Client: The target is the medium/long-chain acyl-CoA thioesterase YigI from Hyphomicrobiaceae: MSNLTPDQERIVQRISNSFVRQAFVNTIGAELGDVDRGLVDIHLPRNRSLDQQYGFVHGGVLTALADAAAGYAALTVSSADKGVLTTELKVNFLRPASGDKLLAKGRVLKPGRTLSICTGDVFDIQDGVEKHVLTSLVTMMHVDGQTD

The starting antibody Fv is: VH: EVQLQESGPSLVKPSQTLSLTCSVTGDSITYNRWSWIRKFPGNKLEYMGYIRSDGKARYHPSLKSRISITRDTSKNQYYLQLNSVTTEDTATYYCARSRYIYWGQGTSVTVSS VL: DIVLTQSPATLSVTPGDSVSLSCRASQSVSGYLHWYQQKSHESPRLLIKYATRRLSGIPSRFSGSGSGTDFTLSINSVETEDFGMYFCQQNLSFPYTFGGGTKLEIK

Modelled complex:
Amino acid sequence: MSNLTPDQERIVQRISNSFVRQAFVNTIGAELGDVDRGLVDIHLPRNRSLDQQYGFVHGGVLTALADAAAGYAALTVSSADKGVLTTELKVNFLRPASGDKLLAKGRVLKPGRTLSICTGDVFDIQDGVEKHVLTSLVTMMHVDGQTD
Amino acid sequence: EVQLQESGPSLVKPSQTLSLTCSVTGDSITYNRWSWIRKFPGNKLEYMGYIRSDGKARYHPSLKSRISITRDTSKNQYYLQLNSVTTEDTATYYCARSRYIYWGQGTSVTVSS
Amino acid sequence: DIVLTQSPATLSVTPGDSVSLSCRASQSVSGYLHWYQQKSHESPRLLIKYATRRLSGIPSRFSGSGSGTDFTLSINSVETEDFGMYFCQQNLSFPYTFGGGTKLEIK
Repeated sequence: MSNLTPDQERIVQRISNSFVRQAFVNTIGAELGDVDRGLVDIHLPRNRSLDQQYGFVHGGVLTALADAAAGYAALTVSSADKGVLTTELKVNFLRPASGDKLLAKGRVLKPGRTLSICTGDVFDIQDGVEKHVLTSLVTMMHVDGQTD
Repeated sequence: EVQLQESGPSLVKPSQTLSLTCSVTGDSITYNRWSWIRKFPGNKLEYMGYIRSDGKARYHPSLKSRISITRDTSKNQYYLQLNSVTTEDTATYYCARSRYIYWGQGTSVTVSS
Repeated sequence: DIVLTQSPATLSVTPGDSVSLSCRASQSVSGYLHWYQQKSHESPRLLIKYATRRLSGIPSRFSGSGSGTDFTLSINSVETEDFGMYFCQQNLSFPYTFGGGTKLEIK
């Protein structure tokens, strides 16, 4: 039998419902991973159509994954009547990405009433090795009138 | 509470098609990934494949030529079809939601003449 | 395919004992290793996700450790309700695979 509480299941359903409706992440082939309060992972299997000209995954794709994961993490701590929008995103690219898939880890660092501070970290998985390719600090604003 | 329940025949003859249904309550099958997993005699587990929230499926390579996973969103059900079965397909079949917190109770299928 | 080898195959214990179950991967799974319990006539239950993260509601006597290719599920002070099968599972590389299981039984 499942060990989820009703609150934990409500969070999972909320994030899953929102993810299905986000056209961009679905267009690139991303898949929702782990979901807990303040934590959302996104997986992206290797998709060569998203490469830059030297055969590495485009930096814009890495950035978008970090932003999406952080945003969804913030949504897990947002009241039911609010959505989230990114107001600030700072990234550092650490290594190029050319592996079998990407894993974006979104985490809430500091929840707030109006703003939440989150991290978005992207890892490239190659031959079973997880390499950190992007780190970011993301400010998410909790906004009225957006429900998922 | 999310619940999954497998249904279908318990006995299938060799060379026929095994068809199973997973009925889901407490969640919409359009929101998560939905999997089929089987357990052989001797406690060996095999991940057969999954269907995505957008309806696209991914299959274990060894089954790819004879497996199909589909869904009916109006019934909130998803399905396993396994063609050309042999006695080696005798197993308990489970449906499961992604992150594998929720599993069905399993349905035992015997393939035999 | 990534092969997961669990040992021992059977572990006989007395309630109150502390035990460790091993899962070894044929290549690195980068922490994408999960532990399940399956009792007789029940579905698998996820205990530990991503090698070390215990699910809410799982007793604190269960813990996971390891990375790369070598992983351990530890049960501190086994209770009678803990008997059953334990499986590891990887979901780094498709096809996803399970270990052969460890049976935890009463001595």

Consultant: All structures and binding outcomes here are a model's predictions, not laboratory measurements.

Client: Numbering runs sequentially along each chain, with H: for heavy, L: for light and no prefix for the target. What comes of H:N32F in CDR-H1 with L:R54S in CDR-L2?

Consultant: This variant scores far below the starting design, which remains the running best. H:N32 originally hydrogen-bonds to S16 on a target helix, while L:R54 has no consistent contact. The variant cannot be placed reliably on the target, so its contacts are unknown, and neither substitution can be singled out.

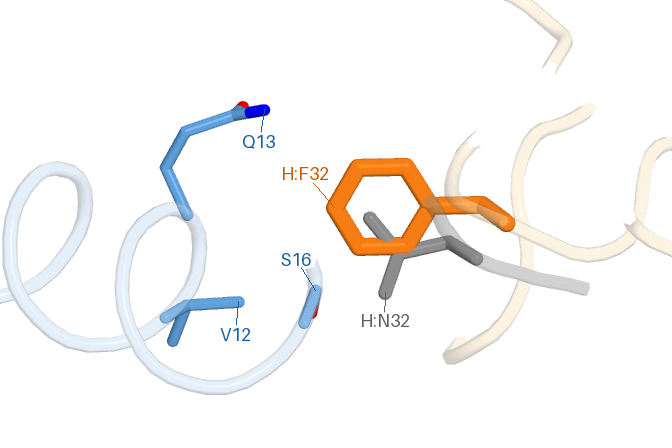
H:N32F near V12, Q13 and S16, with the old side chain gray, the new one orange and target residues blue. These views use one predicted model apiece and draw its polar contacts as dashes; only those that persist from model to model count as bonds in the text.

Client: What about H:G26K in CDR-H1 with H:Y50W in CDR-H2?

Consultant: The pair is computed to be strongly unfavorable, with no dependable pose. Beforehand, the H:G26 backbone hydrogen-bonds to Q13, and H:Y50 lies against E31 and hydrogen-bonds to it. Lysine may restrict a backbone shape that glycine allows, or the larger tryptophan may fit poorly.

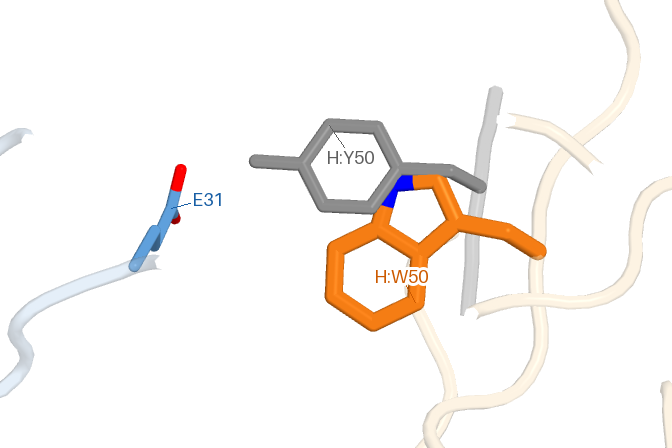
H:Y50W beside target residue E31.

Client: And H:I101A in CDR-H3?

Consultant: It scores above the starting design and becomes the running best. Isoleucine rests against L4 in the target's N-terminal loop, whereas alanine only grazes N3 and L4. Neighboring H:Y102 trades its hydrogen bond to E9 for one to the L4 backbone, and H:Y50 loses its bond to E31. The smaller side chain may give the target's loop room to settle.

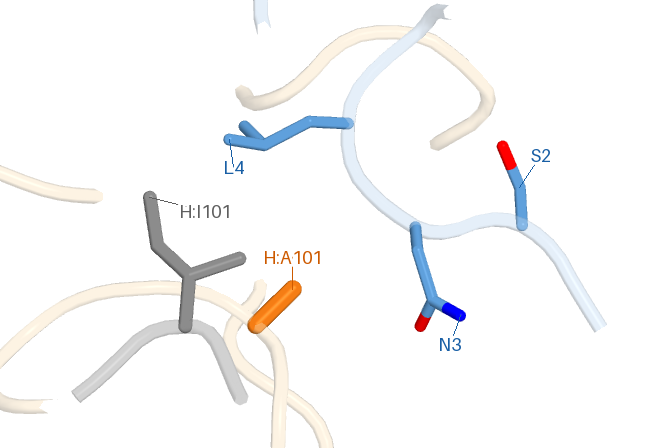
H:I101A with target residues S2, N3 and L4.

Client: Keeping that alanine, how does H:R99Q in CDR-H3 fare with L:Y50R in CDR-L2?

Consultant: Together they score below the running best. Glutamine hydrogen-bonds to the backbone of L32, where arginine reached that of G33. L:R50 replaces tyrosine's packing against D34 with salt bridges to D34 and D41, but also approaches K105 and R107. Repulsion there might offset the new bridges, though the two substitutions' effects cannot be separated.

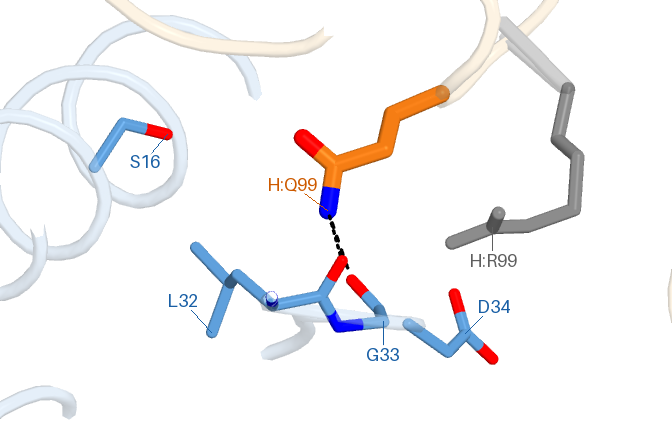
H:R99Q near target residues S16, L32, G33 and D34.

Client: What happens with H:S53N in CDR-H2 plus H:Y100R in CDR-H3?

Consultant: That combination is computed to be unfavorable. H:S53 only brushes V20, and H:Y100 has no stable partner. In the variant, H:N53 lies against R48, while H:R100 hydrogen-bonds to N26 and, through its backbone, to E31. These contacts belong to a different pose, so they do not simply add to the existing interface.

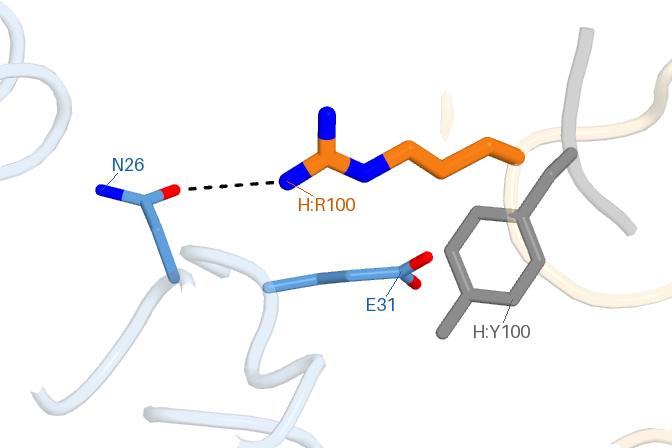
H:Y100R near target residues N26 and E31, with the old binder laid onto the new pose.

Client: How about H:D27L alone, in CDR-H1?

Consultant: It scores far below the running best. Aspartate rests against Q13 and sits close to the similarly charged E9, so removing its charge might look helpful. Yet leucine yields no trustworthy pose. The contacts do not explain so large a drop.

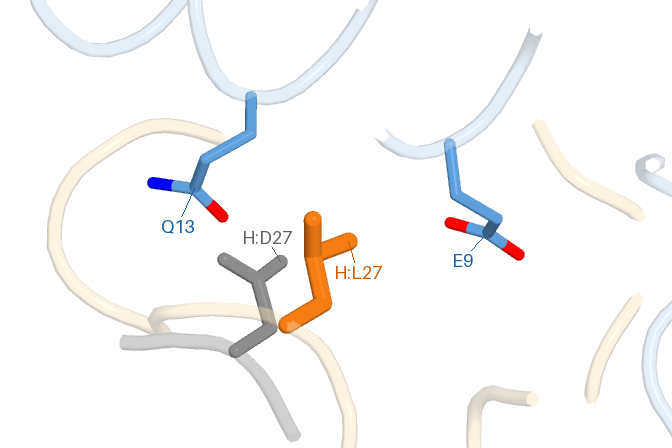
H:D27L beside target residues E9 and Q13.

Client: What does the framework substitution L:K49Y do?

Consultant: It is computed to be highly unfavorable. Lysine forms salt bridges with D34 and D36 on a target strand, and with tyrosine the model finds no convincing placement. A neutral ring cannot replace that charge pairing, which probably helps anchor the light chain.

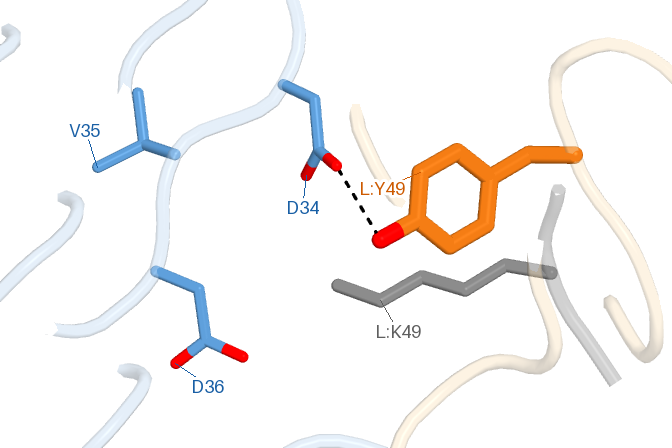
L:K49Y with target residues D34, V35 and D36.

Client: And H:R99G in CDR-H3?

Consultant: This one is about level with the running best and is not carried forward. Arginine's hydrogen bond to the G33 backbone disappears, glycine just skims E31, and the pose changes. The arginine seems dispensable, perhaps because the other arrangement compensates.

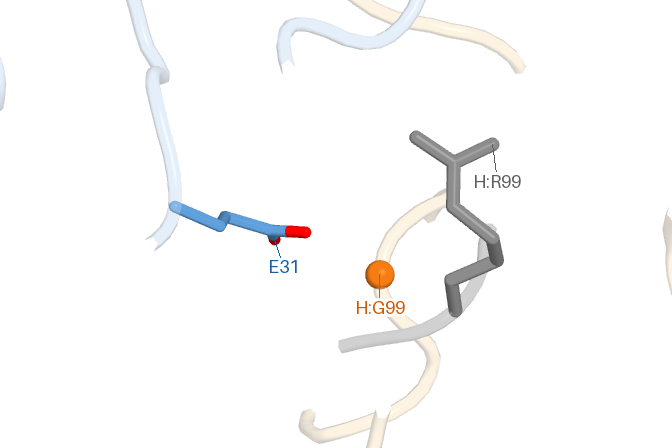
H:R99G near target residue E31, with the old binder superimposed on the new pose.

Client: What about H:R52H in CDR-H2 with L:Y32I in CDR-L1?

Consultant: The variant scores far below the running best, and its placement is uncertain. H:R52 normally forms a salt bridge with E31, and L:Y32 lies against the strand residues H43 and L103. Histidine is shorter and mostly neutral, while isoleucine lacks tyrosine's flat ring, so either change could be responsible.

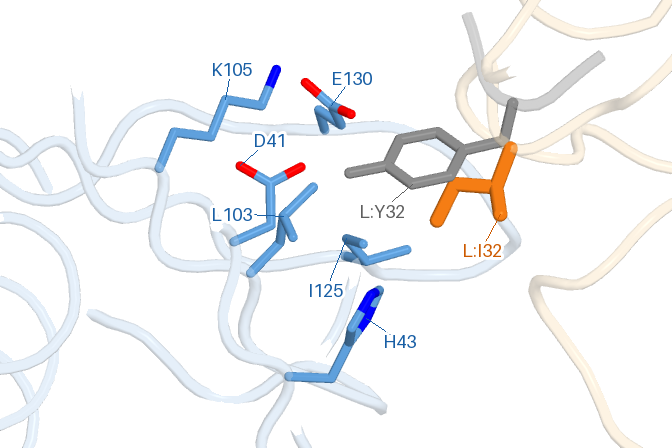
L:Y32I among target residues including H43, L103 and I125.

Client: How does L:Y32G do by itself?

Consultant: It too is computed to be very unfavorable, leaving no reliable pose. Glycine removes the whole side chain that meets H43 and L103, and may also loosen the loop. This suggests the tyrosine matters in its own right, without showing whether H:R52H is harmless.

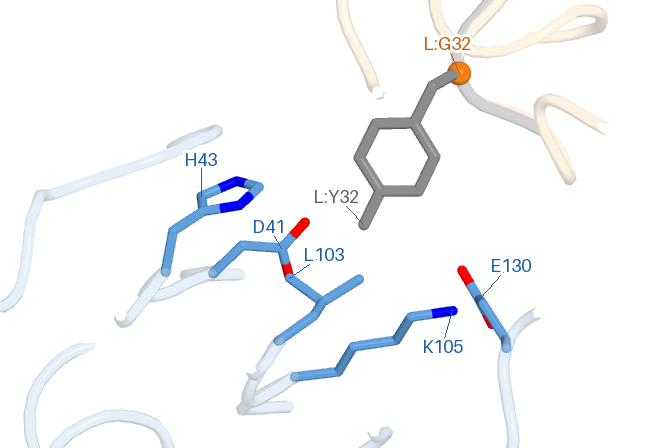
L:Y32G near target residues H43 and L103, with the variant laid onto the earlier design's pose.

Client: What comes of H:Y31L in CDR-H1 with H:A57T in CDR-H2?

Consultant: The pair scores above the running best, so both substitutions join H:I101A. Leucine covers the same helix residues as tyrosine: S16, N17 and V20. Neither H:A57 nor H:T57 makes a lasting target contact. Elsewhere, H:Y102 gains a hydrogen bond to S2 and loses the one to the L4 backbone, and L:L55 meets N3. A smaller hydrophobic side chain apparently suffices on the helix, but neither substitution can take the credit alone.

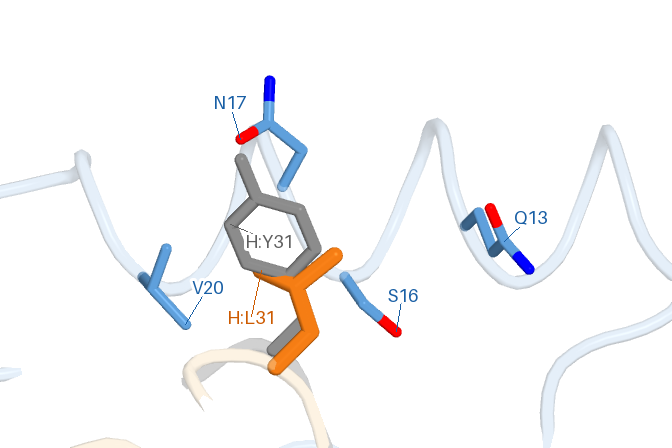
H:Y31L with target residues Q13, S16, N17 and V20.

Client: On that new background, what does L:K49Y do?

Consultant: Again it scores far below the running best. Lysine here presses against D34 and bridges to both D34 and D36, while tyrosine gives no credible pose. The repeat strengthens the inference that this acidic patch needs a positive partner at that position.

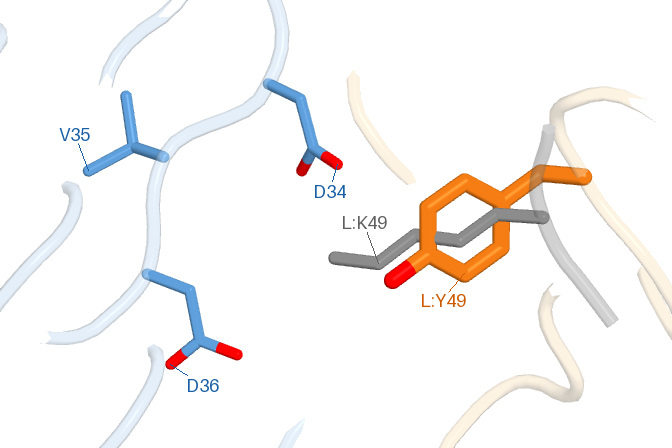
L:K49Y beside target residues D34, V35 and D36.

Client: And H:N32F on its own?

Consultant: It roughly ties with the running best, so asparagine stays. Phenylalanine exchanges the S16 hydrogen bond for packing along V12, Q13 and S16, while H:L31 loses touch with V20, plausibly an even trade. That casts suspicion on L:R54S, or the pairing, in the first variant, although the background has changed since.

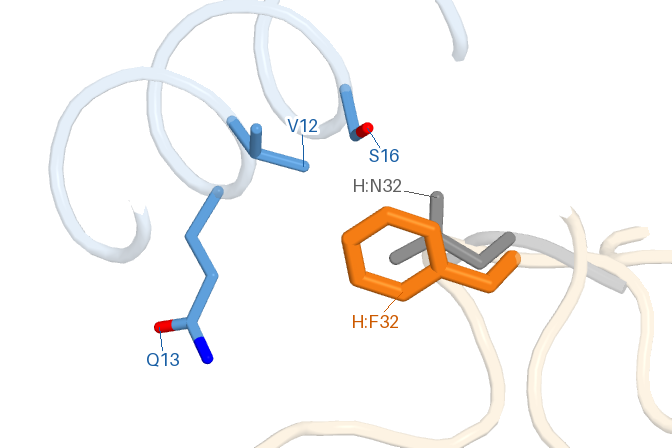
H:N32F alongside target residues V12, Q13 and S16.

Client: What about H:Y102L in CDR-H3?

Consultant: The change is computed to be strongly unfavorable. Tyrosine hydrogen-bonds to S2 and E9 and nestles against them and L4, whereas leucine touches only M1 and S2. The salt bridge from L:R53 to D36 also goes. The ring and its hydroxyl probably hold the target's N-terminal loop and helix at once, which leucine cannot do.

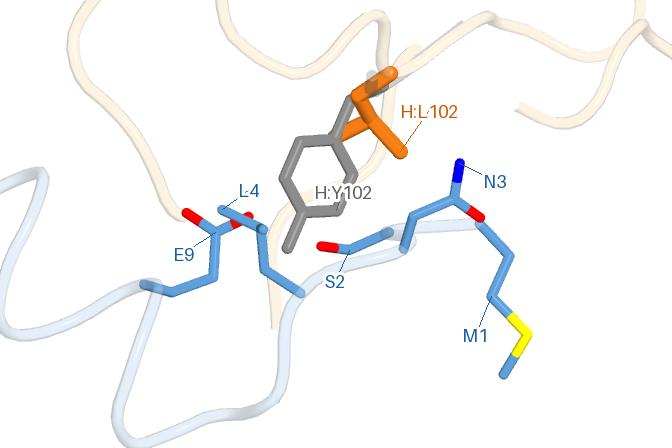
H:Y102L near target residues M1, S2, L4 and E9.

Client: Which design is best overall?

Consultant: The one carrying H:Y31L, H:A57T and H:I101A. It scores far above the start, with moderate confidence in its predicted interface: VH: EVQLQESGPSLVKPSQTLSLTCSVTGDSITLNRWSWIRKFPGNKLEYMGYIRSDGKTRYHPSLKSRISITRDTSKNQYYLQLNSVTTEDTATYYCARSRYAYWGQGTSVTVSS VL: DIVLTQSPATLSVTPGDSVSLSCRASQSVSGYLHWYQQKSHESPRLLIKYATRRLSGIPSRFSGSGSGTDFTLSINSVETEDFGMYFCQQNLSFPYTFGGGTKLEIK

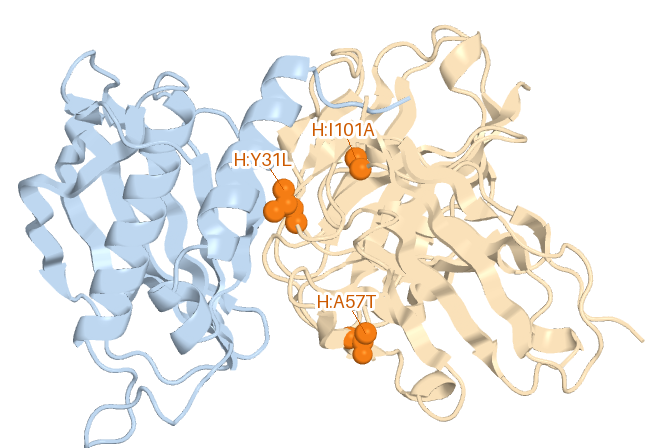
The whole final complex, with the target pale blue, the binder pale orange and side chains that differ from the start as orange spheres.

Client: So what does this target want from a binder?

Consultant: The predictions favor positive side chains facing its acidic residues. The clearest case is L:K49 at D34 and D36, which L:R53 also reaches. H:R33 and H:R52 pair with E31, and H:R97 with E9, though no variant isolates these arginines. Tyrosine is favored at H:Y102, spanning S2, L4 and E9, and at L:Y32, which ends up against H43 and I125.

Beside the N-terminal loop, the small H:A101 is preferred to isoleucine. Along the helix, H:L31 fits, and H:N32 can give way to phenylalanine. The predictions argue against replacing L:K49 with a neutral ring, shrinking either key tyrosine, or swapping H:D27 for leucine merely because it sits near a like charge.